The target was lysozyme from Gammaproteobacteria.

Target sequence: MSTNRKGIDLSHFQGDVDFKKVSEAGIEYAFIKATEGATLQDAKYTTYRTDARAVGIKTGAYHYFRALSSTPEAQRDNIVSTLAAAGFDASTEFFAIDAELEGNEKATPDEMAENLHKLLVLLENEKILQGKKPFIYCDNNFWANNISGDKYAFSEYPLWIANWNVSEPKVPATWKEAGKSWSIWQHSNKGRIDGIEADVDLDWVRI

Starting minibinder sequence: MTFEVEIRNGKRWLLIKATFPRADGSKPIEVEIQVQYKPGKLTEEQLVQIVETVYSHGGRKITKEELQKDLDELREKAKQ

Predicted complex (target, then binder):
């Protein structure tokens, strides 16, 4: 009954994109980098969002989380202002926090968990998200080794799991032990899609 | 690294682009980010973080000489 839909996730690293060709290749979702830390916005976010929506591709935005170099409050401000300027609409679009090790190596697992949770809570209280919980993007190794998971109910946030070149993804214990599964699965980082002249991340979507 | 200022609906944006060659000679890494700002309001710490992040996205450790050069240019652009 349930079918997985095809998605991509991308940032300025994909360069110029012909979203008509992307749509013709069967892509139904595009998750687009919007922000990083307290100050940076991806230069392609607004253009990619506009062009994808013009051809009927459903869009989402993601934020690259900085655990120590940016406060949760400053990151919330950067996210909200960027999404508002682009016309982000949570009734039709999705929002995610990209939690990865690169750039966060000095954070302890407790600092990582505390600041990630603080940011998630701040965002849940923002009107622009319309009461919807952000997705958490992560992979198993990062999550297991860098997130102290026993203090915060991270399983209440929908999961975007990265697990490449496998037949099914391994769900992190945080969600599995709570009886939850994934909503978005990044299954490749070497996708080749008509309309994109670079490798692109490929996702299965069941939301 | 290049720094350009754009004004969009009365808001100022600093457009930052850089190109980094890959060791294997394949297509260079192209970094393109932007920062909404007000003249003179980006702190020195924020300016340093911006430059260092661009190099990190380019897959490179920045040298002290590279940081000083790009930081000087970014600082002057951020006053505009």
């Amino acid at each position: 009954m349930s079918t997985n839909r095809k998605g991509i996730d991308l940032s300025h690293f994909q360069g110029d994109v012909d979203f008509k060709k992307v749509s013709e290749a069967g892509i139904e979702y595009a998750f687009i980098k919007a922000t990083e830390g307290a100050t940076l916005q991806d230069a392609k976010y607004t253009t990619y969002r506009t062009d994808a929506r013009a051809v009927g591709i459903k869009t989402g935005a993601y934020h690259y989380f900085r655990a120590l170099s940016s406060t949760p409050e400053a990151q919330r401000d950067n996210i909200v202002s960027t999404l508002a300027a682009a016309g982000f609409d949570a009734s039709t679009e999705f929002f995610a926090i990209d939690a990865e090790l690169e750039g966060n190596e000095k954070a302890t697992p407790d600092e990582m968990a505390e600041n990630l949770h603080k940011l998630l809570v701040l965002l849940e209280n923002e009107k622009i998200l319309q009461g919807k919980k952000p997705f958490i993007y992560c992979d198993n190794n990062f999550w297991a080794n860098n997130i102290s998971g026993d203090k915060y109910a991270f399983s209440e946030y929908p999961l975007w799991i990265a697990n490449w070149n496998v037949s099914e993804p391994k769900v992190p214990a945080t969600w599995k032990e709570a009886g939850k599964s994934w909503s978005i699965w990044q299954h490749s980082n070497k996708g080749r899609i008509d309309g994109i002249e670079a490798d692109v991340d490929l996702d299965w979507v069941r939301i | 690294m290049t720094f350009e200022v754009e004004i969009r609906n009365g808001k100022r944006w600093l457009l930052i682009k850089a190109t980094f060659p890959r060791a294997d000679g394949s297509k260079p890494i192209e970094v393109e980010i932007q920062v909404q700002y007000k003249p003179g309001k980006l702190t020195e710490e924020q300016l340093v973080q911006i430059v260092e992040t661009v190099y990190s996205h380019g897959g490179r450790k920045i040298t002290k000489e590279e940081l000083q050069k790009d930081l000087d240019e970014l600082r002057e652009k951020a006053k505009q």

All structures and effects on binding came from a structure prediction model and its scoring of the interface, not from measurement.

The first mutant carried S56R, in helix 1 of the binder, and scored about level with the starting design. S56 had only grazed target E102, whereas the arginine lay against it and formed salt bridges with target E36 and E102. Binder Q34 also gained a hydrogen bond to target Q41. The new positive charge sat close to target R66, however, and that repulsion may have offset the gains. The starting design remained the running best.

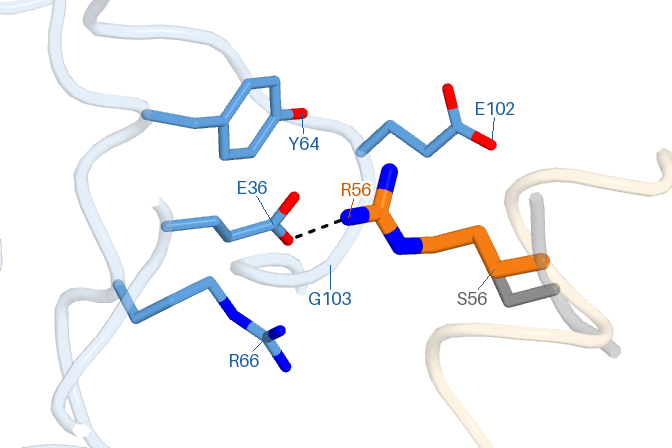
S56R near target E36, Y64, R66, E102 and G103, with the old side chain in gray, the new one in orange and target residues in blue. Here and below, any dashes link polar atoms that lie close in one sampled model; a bond that most other predictions lack is treated as absent in the text.

With V31Q, in strand 3 of the binder, the modelled interface deteriorated sharply. V31 had made glancing contact with target H12 and F13, and the mutant could not be placed on the target with confidence. A longer, polar amide was probably a poor substitute for a compact hydrophobic group beside these rings. Valine was kept.

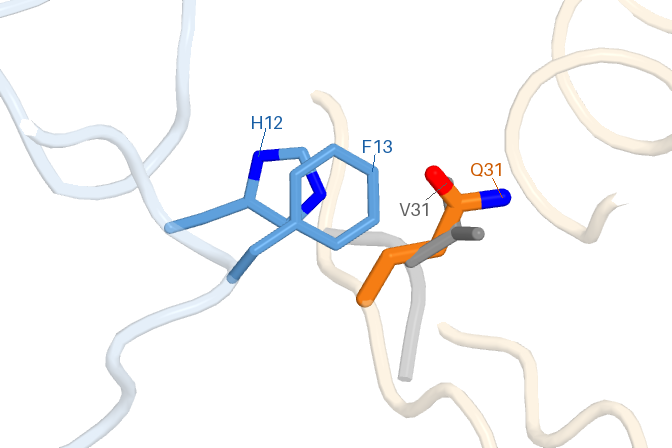
V31Q laid onto the earlier design's pose, beside target H12 and F13.

The substitution I33E, further along strand 3, left the score essentially unchanged. Like isoleucine, glutamate rested against target L40, although it brought a negative charge near target E36 and D42. Its methylene groups may have preserved enough of the hydrophobic contact for the charge to be tolerated. It was not carried forward.

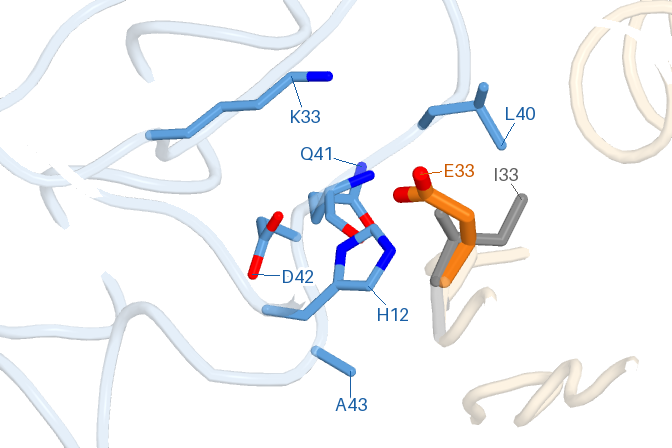
I33E among target H12, K33, L40, Q41, D42 and A43.

E30Y, also in strand 3, was computed to be strongly unfavorable. E30 had been only marginally in contact with target H12 and F13, yet the tyrosine mutant had no reliable predicted binding mode. These sparse contacts did not explain so large an effect, and the glutamate stayed.

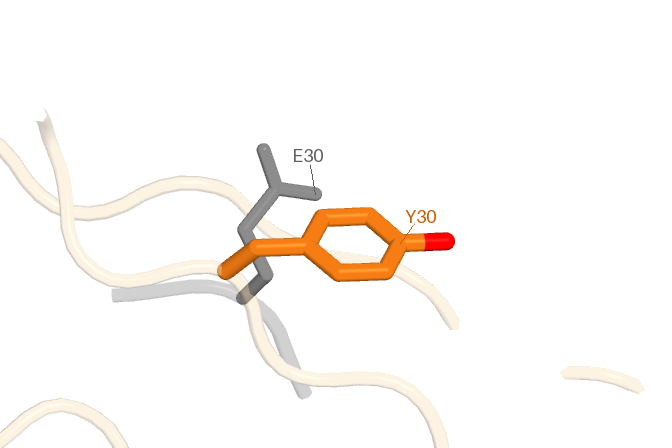
E30Y on the binder, with no target residue close enough to be drawn.

The I33A mutant was far inferior to the running best by the score. Isoleucine had reached from strand 3 to target L40, and with alanine the complex was no longer confidently predicted. A lone methyl group was presumably too short to cover the target's leucine.

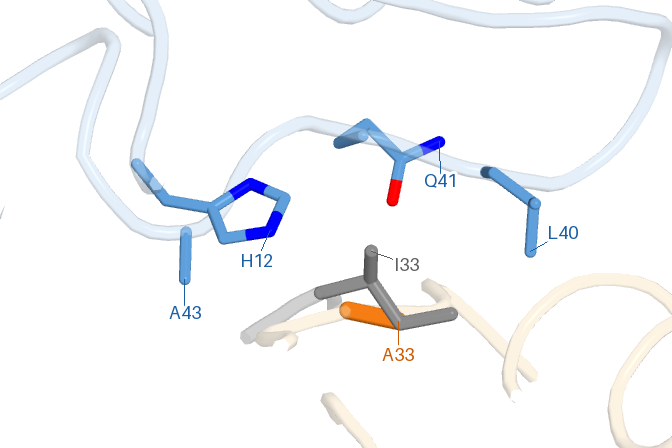
I33A laid onto the earlier design's pose, with target H12, L40, Q41 and A43.

I33V, at the same position, caused a large deterioration of the modelled interface. Valine retains the hydrophobic, β-branched character of isoleucine and is just one carbon smaller, but the binder's placement again became uncertain. Taken with the alanine and glutamate mutants, this suggested that reach toward target L40 mattered more than hydrophobicity alone.

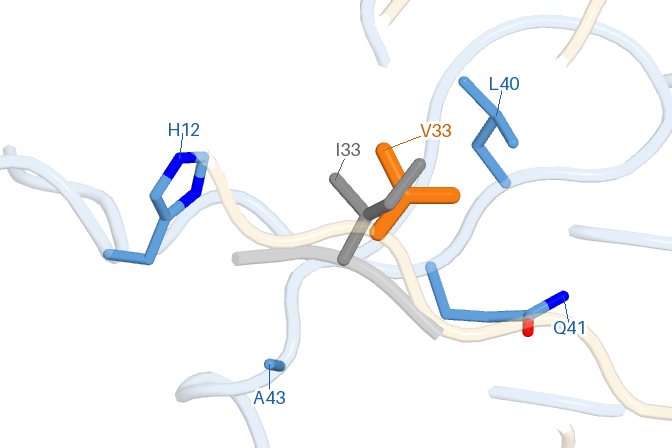
I33V superposed on the earlier design's pose, with target H12, L40, Q41 and A43.

For V35L, in strand 3, the computed effect was highly unfavorable. V35 had lightly brushed target T39, L40 and Q41, and no dependable arrangement was found for the mutant. Leucine is larger and has a lower strand propensity than valine, so it may have crowded this target loop or unsettled the binder strand. The starting design was still the running best.

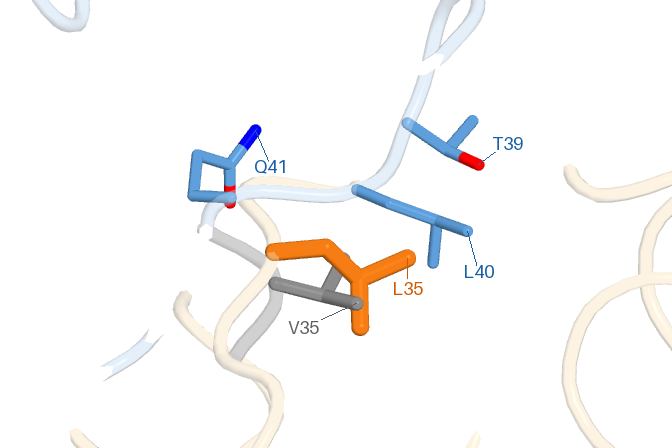
V35L next to target T39, L40 and Q41.

With I33F, the modelled interface improved greatly. Whereas isoleucine had leaned only on target L40, phenylalanine lay against target H12, L40 and D42. In helix 1 of the binder, I50 gained contact with target T39, and H57 settled against target E36. The broad ring probably filled space that smaller side chains had left open. This mutant became the running best.

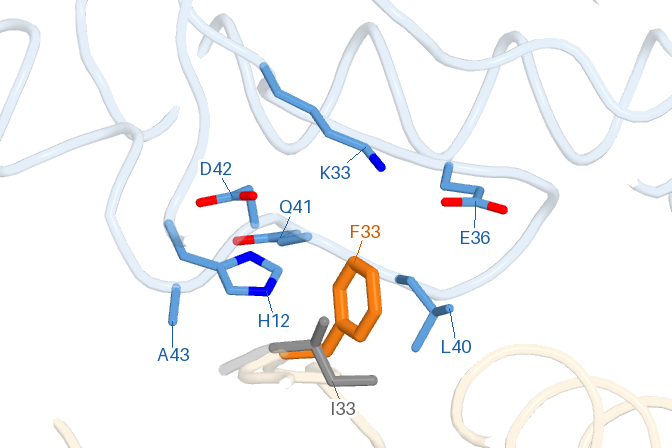
I33F with target H12, K33, E36, L40, Q41, D42 and A43.

Q49E, introduced into helix 1 of the I33F design, was superior by the score. Glutamine had simply rested on target S69. Glutamate kept that contact and formed hydrogen bonds to target S69 and S70 and to the backbone of target A38. Close packing against target E36 passed from binder H57 to binder T53. A carboxylate is a good acceptor for hydroxyls and backbone amides, which likely suited these target loops. The design carrying I33F and Q49E became the running best.

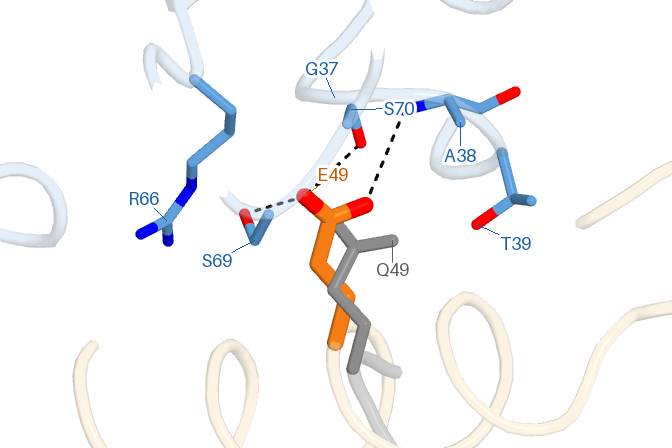
Q49E with target G37, A38, T39, R66, S69 and S70.

On this background, Q34F in strand 3 was computed to be unfavorable. Q34 had paired with target Q41 through the backbone, while also lying against it and making a further hydrogen bond. Phenylalanine kept the backbone pairing but otherwise contacted target A43. Binder E32 also gained packing against target A43, while binder V35 lost its contact with target L40. The new contacts apparently did not make up for those lost, and glutamine was retained.

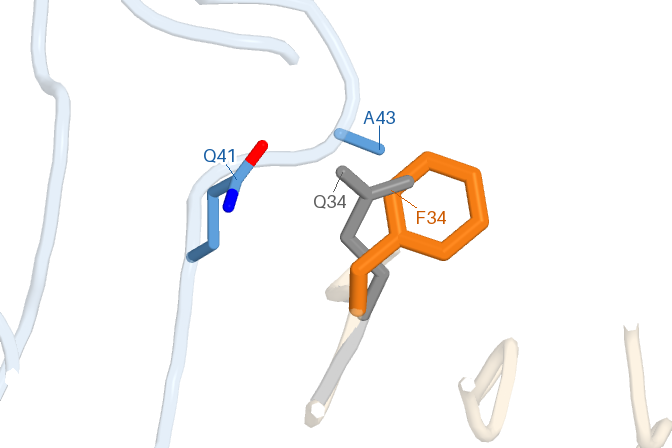
Q34F alongside target Q41 and A43.

With V31L, the modelled interface deteriorated. In the running best, V31 sat against target F13, and leucine did the same. Elsewhere, binder F33 lost contact with target D42, and binder E49 lost both its hydrogen bond and its packing with target S69. Binder S56 gained a hydrogen bond to target R66, and binder H57 gained packing against target E36. The extra bulk may have nudged the binder away from more useful contacts.

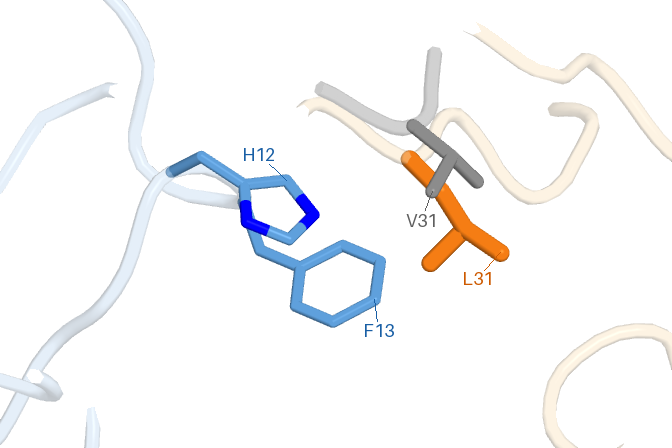
V31L beside target H12 and F13.

The helix 1 mutant T53D was far inferior by the score. T53 had nestled against target E36 and L40 and hydrogen-bonded to target R66. Aspartate made no persistent contact with the target, and the binder shifted position. Binder I29 and V31 parted from target F13, and binder F33 from target D42. Loss of the threonine methyl group and repulsion from target E36 were both plausible causes.

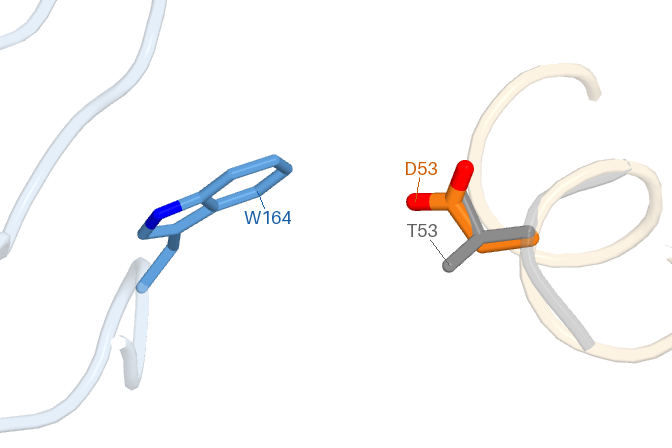
T53D with the old binder laid onto the new pose, showing target W164.

T53E was computed to be very unfavorable. In place of the threonine's contacts with target E36, L40 and R66, the prediction offered no trustworthy complex. Although target R66 could in principle pair with a carboxylate, neither acidic side chain was tolerated. This pointed to the neighboring target E36, or to the close fit of threonine, as the stronger influence.

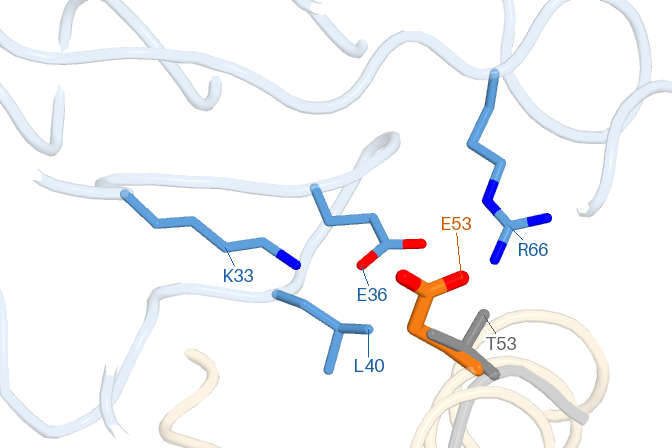
T53E laid onto the earlier design's pose, with target K33, E36, L40 and R66.

By the score, E49L in helix 1 was inferior to the running best. Leucine still touched target S69, but could not make the glutamate's hydrogen bonds to target A38, S69 and S70. Packing was also lost between binder I50 and target T39, and between binder T53 and target E36. Since glutamine, glutamate and leucine all contacted target S69, the advantage of glutamate probably lay in its hydrogen bonds.

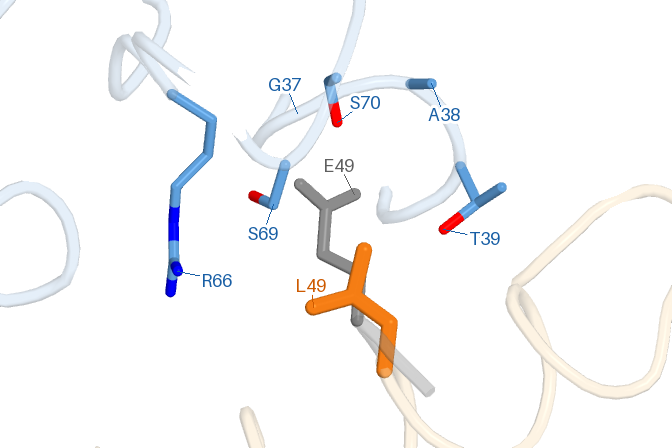
E49L with target G37, A38, T39, R66, S69 and S70.

L42H, in a binder loop, had an unfavorable computed effect. Leucine and histidine each only skimmed target T39, so the contacts did not account for the difference. The substitution was not adopted.

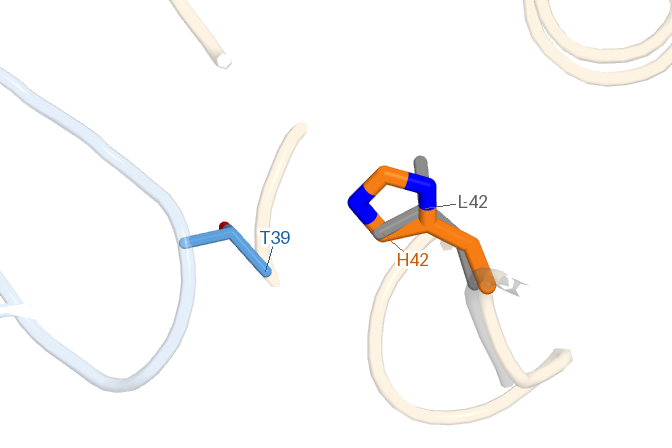
L42H near target T39.

H57K, in helix 1, proved greatly inferior by the score. Histidine had rested against target F13 while hydrogen-bonding to target E36, and the lysine mutant could not be positioned reliably. Despite a charge complementary to target E36, the flexible lysine probably could not reproduce both roles of the flat ring.

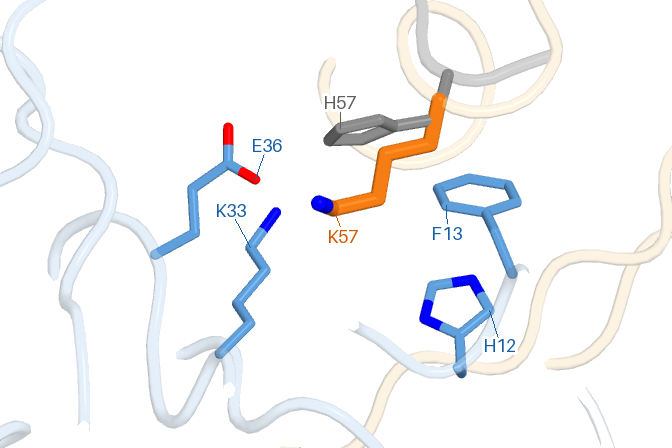
H57K laid onto the earlier design's pose, with target H12, F13, K33 and E36.

When V35T was introduced into strand 3, the modelled interface deteriorated. In the running best, V35 fitted against target T39 and L40, and threonine exchanged this packing for a hydrogen bond to the backbone of target T39. Binder E49 gained a hydrogen bond to target T39, but binder Q34 lost one to target Q41. As threonine and valine are similar in shape, the site appeared to prefer a nonpolar surface, within the size limit suggested by V35L.

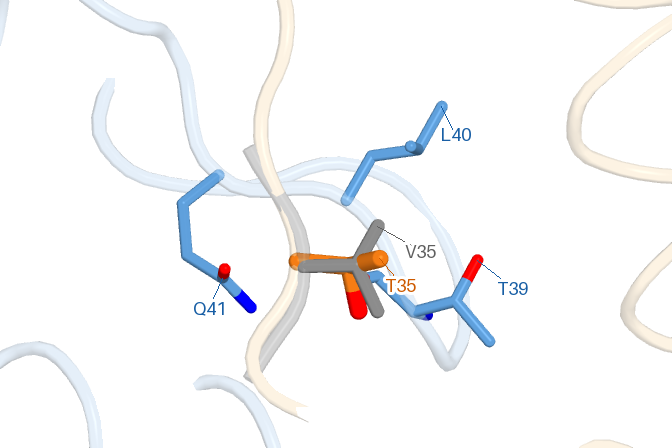
V35T next to target T39, L40 and Q41.

The best design overall carried I33F and Q49E. It was far superior to the starting design by the score, and its interface was predicted with confidence.

Final sequence: MTFEVEIRNGKRWLLIKATFPRADGSKPIEVEFQVQYKPGKLTEEQLVEIVETVYSHGGRKITKEELQKDLDELREKAKQ

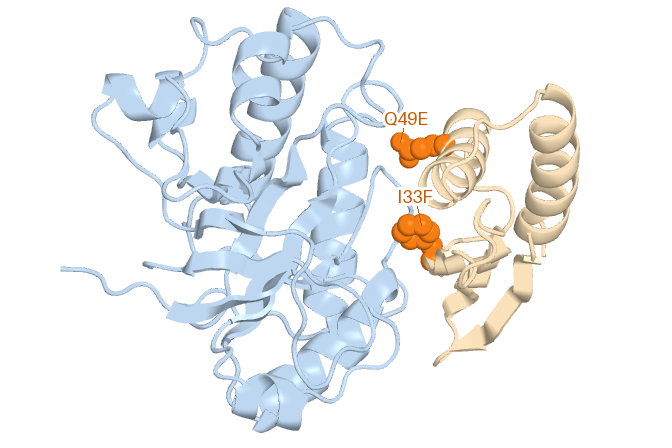
The whole final complex, with the target in pale blue, the binder in pale orange and the side chains from I33F and Q49E as orange spheres.

Against this target, the predictions favored a binder strand paired through the backbones of E32 and Q34 with target A43 and Q41, supported by a helix. On the strand, they favored a large aromatic residue at position 33 spanning target H12, L40 and D42, and a glutamine at 34 to hydrogen-bond with target Q41. Compact valines were preferred at 31, against target F13, and at 35, against target T39 and L40. On the helix, the predictions favored a carboxylate at 49 for target A38, S69 and S70, a small, neutral threonine at 53 amid target E36, L40 and R66, and a histidine at 57 bridging target F13 and E36. They disfavored short side chains at binder position 33, larger or polar ones at 31 and 35, hydrophobic replacements at 34 and 49, acids at 53 and lysine at 57, as well as E30Y and L42H for reasons that remained unclear.